Biochemist: Which surface of the target, a minor tail protein from Vibrionaceae, does this nanobody cover? Here are the sequences.

Target: MTLPVFPPTIRLVMGYEEEVDLGVERTNMDGGIAKQRPKYSLPIVVRKAKVVAVSFADKTAFDRWYIDDLKGAAWFTYQDPLRAGGTVTARFKNPSLTWTMVAGQLWESNVEIESIGGL

Starting nanobody: QVQLQESGGGLVQAGGSLRLSCTVSGRTPNGFVLGWFRQAAGKGREFVAAMLWDLDVTYHTDSVKGRFTISKDSAKNTMYLQMNSLKPEDTAVYYCAHRGPGRNGFDLENFDNWGQGTQVTVSS

Here is the predicted structure of the unmutated complex.
Amino acid sequence: MTLPVFPPTIRLVMGYEEEVDLGVERTNMDGGIAKQRPKYSLPIVVRKAKVVAVSFADKTAFDRWYIDDLKGAAWFTYQDPLRAGGTVTARFKNPSLTWTMVAGQLWESNVEIESIGGL
Amino acid sequence: QVQLQESGGGLVQAGGSLRLSCTVSGRTPNGFVLGWFRQAAGKGREFVAAMLWDLDVTYHTDSVKGRFTISKDSAKNTMYLQMNSLKPEDTAVYYCAHRGPGRNGFDLENFDNWGQGTQVTVSS
């Protein structure tokens, strides 16, 4: 069974923020500097990105994919627009999908996408 | 640091044409949303047109639709505003602006990096 694929008609603008989390834990110590160490062998990567639909039809198709194929929570694959040849397995971290109708037929939505690795 | 520089303004007779340029420096404009605004004497700054640099997406306000065309030259990191069929009411200082990340829409407050402006004057 293959994972759902990010719809090719939707434009994905990546890289306006990337957070790399190794799960570093800090333990406070009386009278001394905190101890710390990483928890994860591969990073959890959270990317703030923008989804752009250039027509209401494309927005509606993306809504159907998000609701029916992902149910808002399932993993999917996308092609990393910043890293050539990179298929990334990810899911939406945003708790809901919020669209802004900008002008005419343009719709924009800010999303958070998380992956394990995918750098 | 992102820097924007407009050029191409000037004096032109009604019905004429001008092409404005906005050159991006300091960073390549990957992921940028760039806009053209204008400000007539004694008025507020108003939206004219915008482009989402990495996408084939451009928008124009209704008053310039069909007369103005926004385009880019990726090799030169330059956005253009081709202004045709100019009218005296198009007289203004034209500004290039960059929309901050995470912002949506083309309202003035969403743009936080501005060029110096270039004067366009259309004589009757």

Structural biologist: It covers several strands and their adjoining loops, with mixed hydrophobic and charged side chains. The structures and the effect of every replacement are computed predictions, not measurements. Numbering runs sequentially along each chain, without an antibody scheme.

Biochemist: The first mutant is F106E, in CDR3, where Phe106 rests against target Val102 and Leu106. What happens?

Structural biologist: The modelled interaction gets stronger, so this becomes the parent sequence, the basis for comparison. Glu106 keeps only the Val102 contact, but the nanobody shifts: its Tyr59 reaches target Val102, and its Pro101 gains a backbone hydrogen bond to target Lys50. The benefit may come from that repositioning.

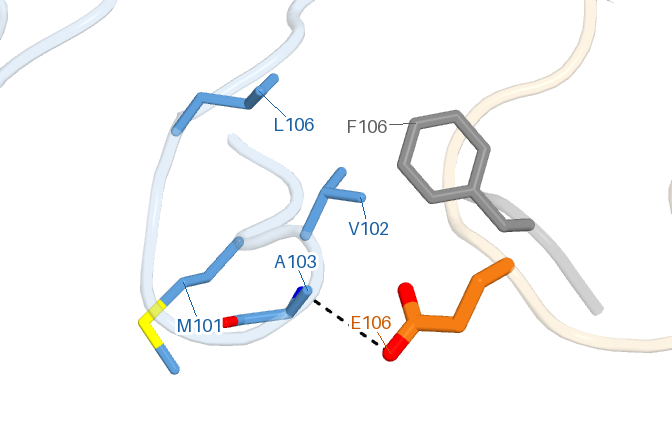
F106E beside target Val102, Ala103 and Leu106, with the old side chain gray, the new one orange and target residues blue. The close-ups each come from a single predicted structure, whose polar contacts are dashed; the text follows the consensus of the predictions, so the two can differ.

Biochemist: What about Y59E/N104A? In CDR2, Tyr59 touches target Val102, Ala103 and Leu106. In CDR3, Asn104 hydrogen-bonds to target Lys50 and lies against Thr100 and Glu108.

Structural biologist: The predicted interaction is far weaker, with no reliable placement of the nanobody. Charge on a hydrophobic patch or a lost hydrogen bond could each be responsible.

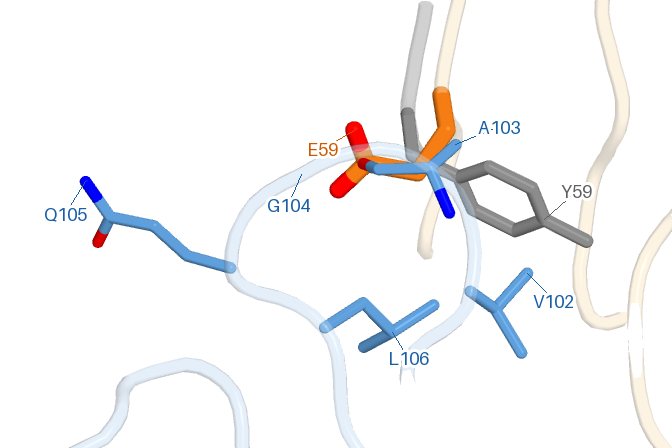
Y59E with the target stretch from Val102 to Leu106.

Biochemist: And G105M? This CDR3 glycine makes a backbone hydrogen bond to target Glu108.

Structural biologist: It greatly weakens the modelled interaction and leaves the binding position uncertain. With the backbone so close to the target strand, there may be no room for a side chain.

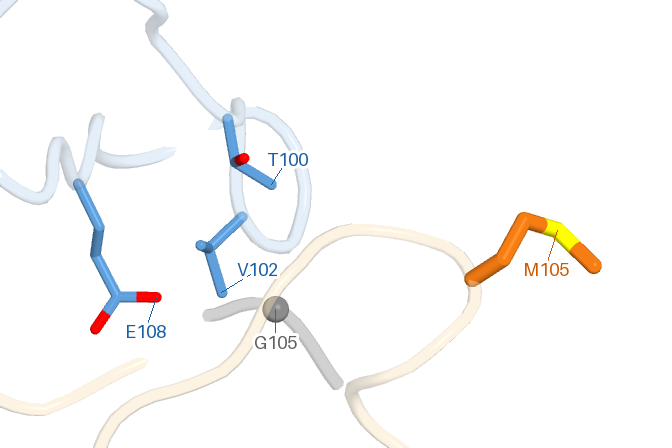
G105M overlaid on the parent pose, near target Thr100, Val102 and Glu108.

Biochemist: Y59K changes only the tyrosine lying on target Val102, Ala103 and Leu106. How does it fare?

Structural biologist: The computed interaction is much weaker, and no trustworthy arrangement emerges. That nonpolar patch probably offers little compensation for taking a charged group out of water.

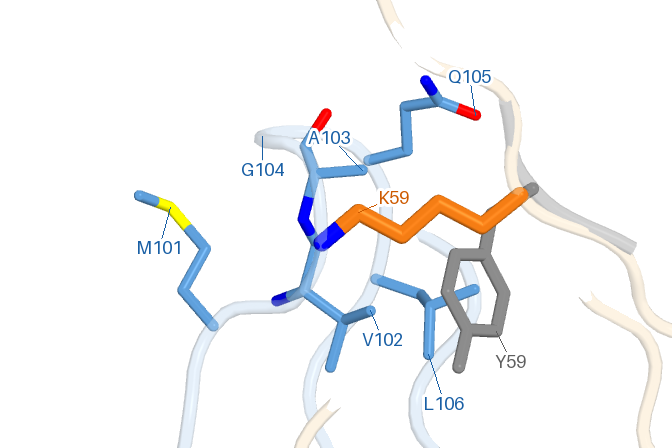
Y59K with the target stretch from Met101 to Leu106.

Biochemist: How about G102F, where the CDR3 backbone hydrogen-bonds to target Asn110?

Structural biologist: Predicted binding falls sharply, and the new contacts cannot be assigned. Glycine may permit a loop shape or a close approach that phenylalanine prevents.

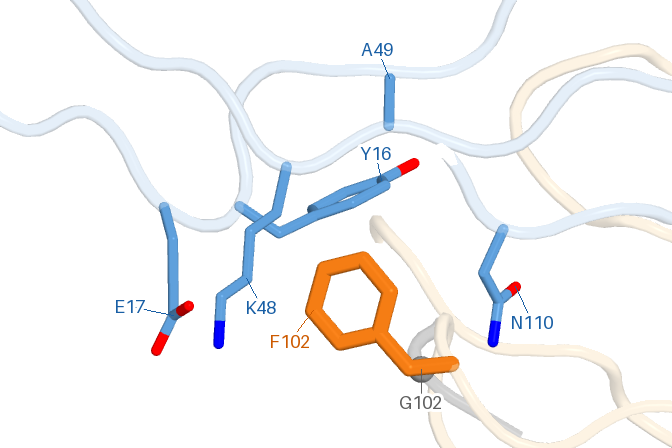
G102F near target Tyr16, Lys48 and Asn110.

Biochemist: What does N104Y do, given the asparagine's hydrogen bond to target Lys50 and its contacts with Thr100 and Glu108?

Structural biologist: It makes the modelled interaction far weaker, with no convincing docked position. Tyrosine can hydrogen-bond too, but is probably too long to stand in for the small amide.

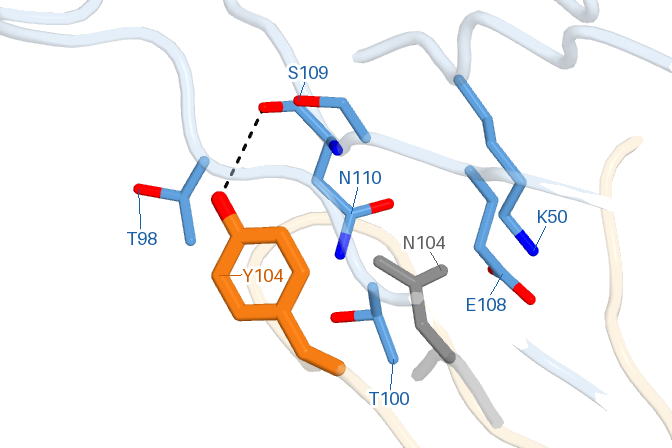
N104Y among target Lys50, Thr100, Glu108 and Asn110.

Biochemist: N104K/G105H replaces neighbors that hydrogen-bond to target Lys50 and Glu108, respectively. What is the result?

Structural biologist: A much weaker predicted interaction, of uncertain geometry. The new lysine might repel target Lys50, and histidine might crowd the strand, but their effects cannot be separated.

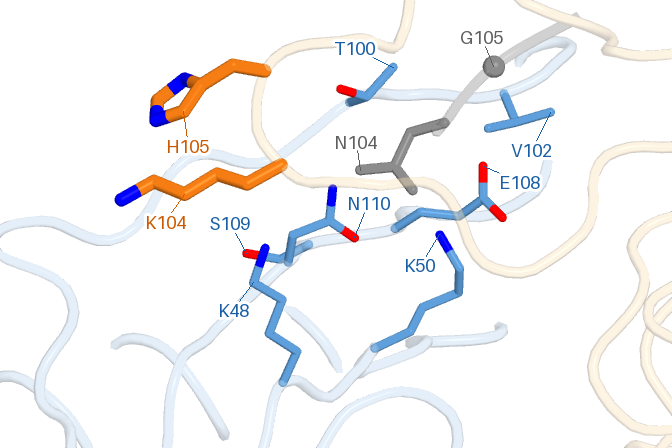
N104K/G105H overlaid on the parent pose, near target Lys50, Thr100 and Glu108.

Biochemist: In CDR2, Leu55 sits against target Arg11, Val13 and Val52. What happens with L55W?

Structural biologist: The modelled interaction weakens greatly, and the nanobody has no dependable placement. Tryptophan is hydrophobic too, so its size or shape is the likelier problem.

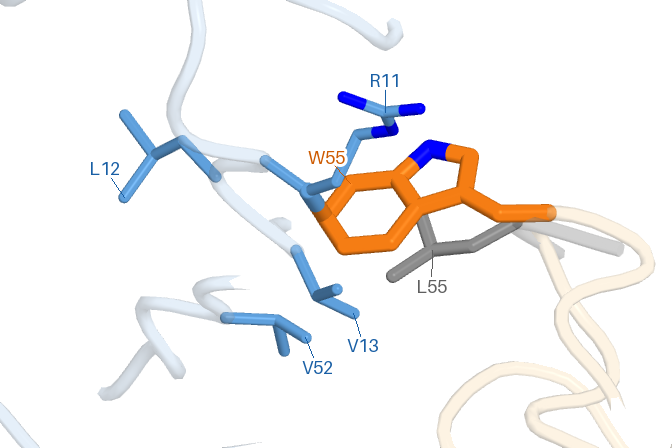
L55W beside target Arg11, Leu12, Val13 and Val52.

Biochemist: And V57T/Y59F? In CDR2, Val57 touches target Val54 and Leu106, while Tyr59 covers the patch around target Val102.

Structural biologist: The computed interaction becomes far weaker, leaving no contacts to trust. Threonine brings a hydroxyl to a hydrophobic contact and phenylalanine removes one nearby; either could matter.

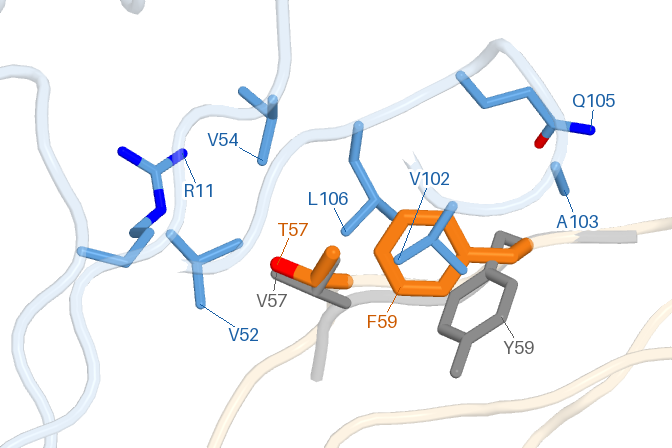
V57T/Y59F overlaid on the parent pose, near target Val54, Val102 and Leu106.

Biochemist: L55F/Y59I changes the leucine on target Arg11, Val13 and Val52, plus that same tyrosine. What follows?

Structural biologist: A large loss of predicted binding, without a well-defined complex. A ring at binder position 55 may fit poorly, as tryptophan suggests, though the isoleucine could contribute.

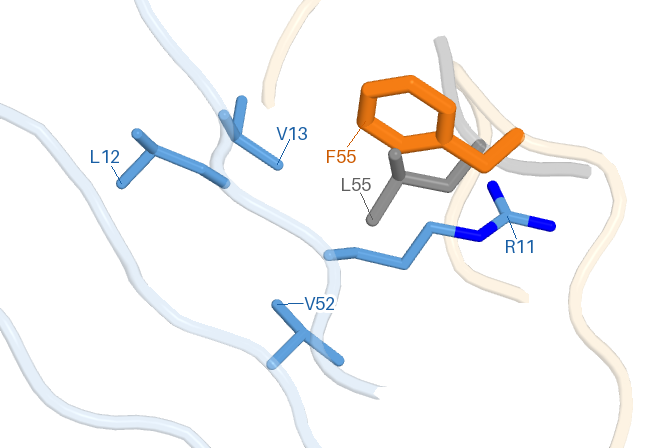
L55F beside target Arg11, Leu12, Val13 and Val52.

Biochemist: What about P101L? This CDR3 proline leans on target Tyr16, and its backbone hydrogen-bonds to target Lys50.

Structural biologist: The modelled interaction gets much weaker, and the docking is unclear. Proline's rigidity may hold the loop in shape for those contacts.

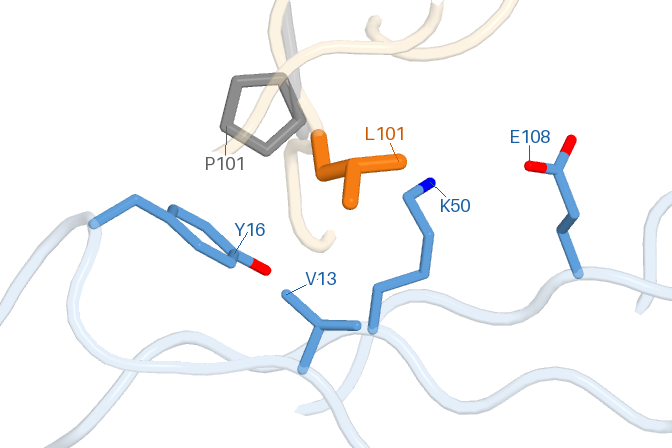
P101L overlaid on the parent pose, near target Val13, Tyr16 and Lys50.

Biochemist: N104P puts proline in place of the asparagine that meets target Lys50, Thr100 and Glu108. How does that compare?

Structural biologist: Its predicted interaction is far weaker than that of the parent sequence, with no settled orientation. Proline lacks the side-chain amide and constrains the backbone. Losing that amide is a plausible common thread among the replacements here.

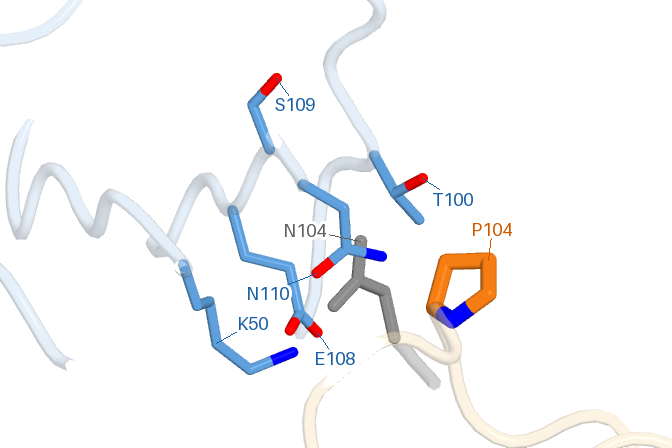
N104P among target Lys50, Thr100, Glu108 and Asn110.

Biochemist: In CDR2, Leu52 only grazes target Lys50, Val52 and Glu108. What does L52Y do?

Structural biologist: It strengthens the modelled interaction and joins F106E in the parent sequence. Tyr52 settles against those residues and hydrogen-bonds to Glu108, so it probably fills spare space while supplying a polar partner. Binder Asn30 and Phe47 also gain contacts with target Gly15 and Ala103, respectively, while binder Leu55 loses target Val52.

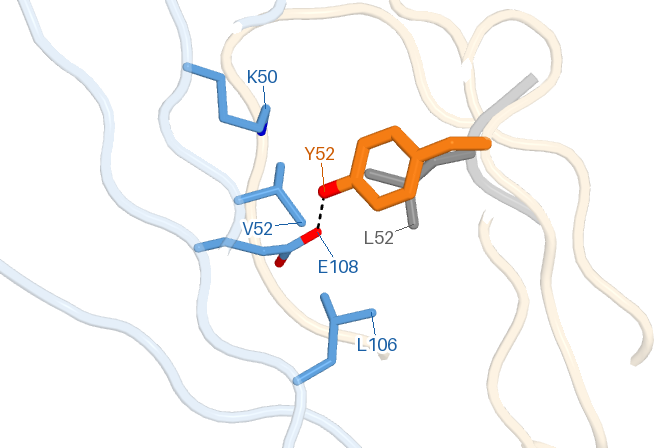
L52Y with target Lys50, Val52, Leu106 and Glu108.

Biochemist: And Y59V/R103G? Binder Tyr59 still touches target Val102, Ala103 and Leu106, and Arg103 in CDR3 makes a backbone hydrogen bond to target Lys50.

Structural biologist: The modelled interaction gets stronger, and both replacements enter the parent sequence. Val59 contacts target Val102, Gln105 and Leu106, while Gly103 keeps the backbone bond. Binder Tyr52 trades target Lys50 for Leu106, and binder Leu55 regains target Val52. Binder Asn30 and Glu106 lose their packing against target Gly15 and Val102. Valine may suit the nonpolar patch, and removing arginine may ease repulsion near Lys50, but neither can be credited alone.

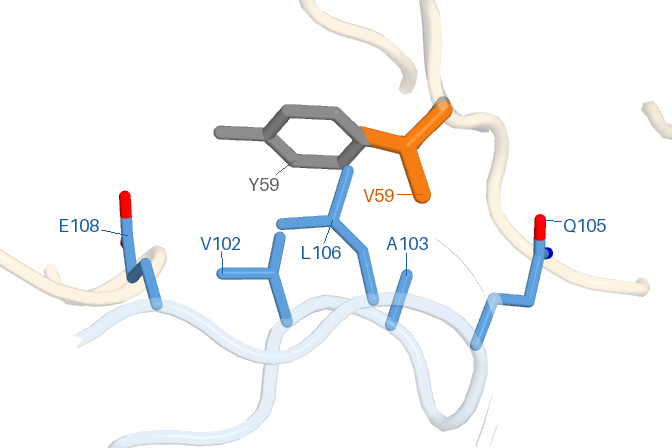
Y59V beside target Val102, Ala103, Gln105 and Leu106.

Biochemist: What happens with E109G, at a CDR3 glutamate that has no consistent contact with the target?

Structural biologist: The predicted interaction weakens greatly, and the placement becomes unreliable. Target contacts don't explain this; glycine might loosen the loop.

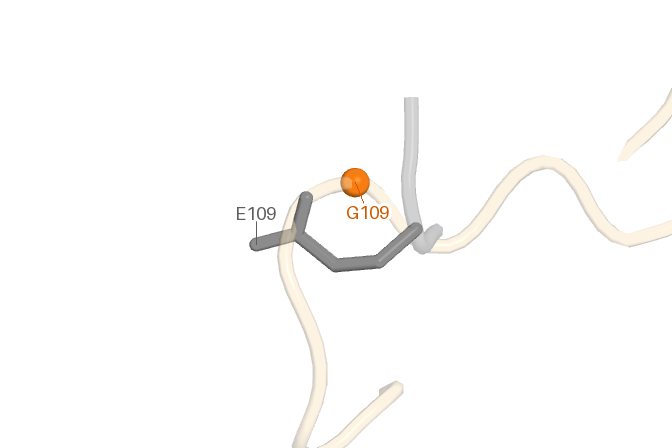
E109G overlaid on the parent pose, with no target residue close enough to draw.

Biochemist: Which design is best overall?

Structural biologist: The one carrying L52Y/Y59V/R103G/F106E. Its modelled interaction is far stronger than the starting nanobody's, and its interface is confidently predicted.

Final nanobody: QVQLQESGGGLVQAGGSLRLSCTVSGRTPNGFVLGWFRQAAGKGREFVAAMYWDLDVTVHTDSVKGRFTISKDSAKNTMYLQMNSLKPEDTAVYYCAHRGPGGNGEDLENFDNWGQGTQVTVSS

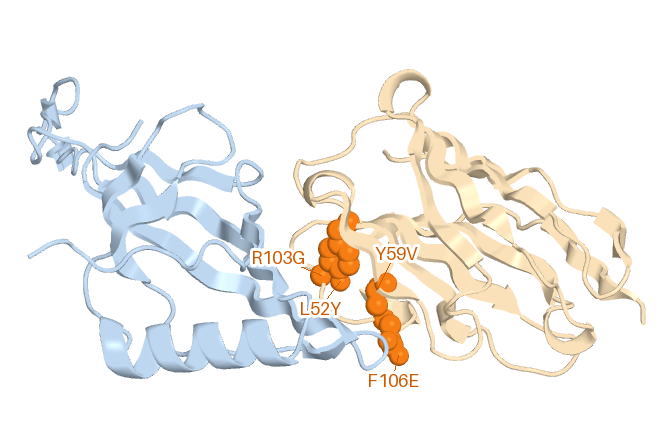
The whole final complex, with the target pale blue, the binder pale orange and side chains that differ from the start as orange spheres.

Biochemist: So what does this target want from a binder?

Structural biologist: The predictions favor a CDR3 that lays its backbone close to the target strands. Binder Pro101, Gly102, Gly103 and Gly105 make backbone hydrogen bonds with target Lys50, Asn110 and Glu108. Binder Asn104 offers a small amide to Lys50, and binder Arg99 forms a salt bridge with Glu108, despite sitting near the like charge of Lys50. At binder position 106, glutamate is preferred to phenylalanine, and ends up hydrogen-bonded to the backbone of target Ala103.

In CDR2, they favor tyrosine at 52, reaching target Glu108, and modest aliphatic side chains beyond it: Leu55 on target Arg11, Val13 and Val52, Val57 on target Arg11 and Val54, and Val59 on target Val102, Gln105 and Leu106.

On the binder, they argue against bulk at 102 or 105, aromatic rings at 55, charge at 59, replacing Pro101 or Asn104, and glycine at 109, even though that position makes no steady contact with the target.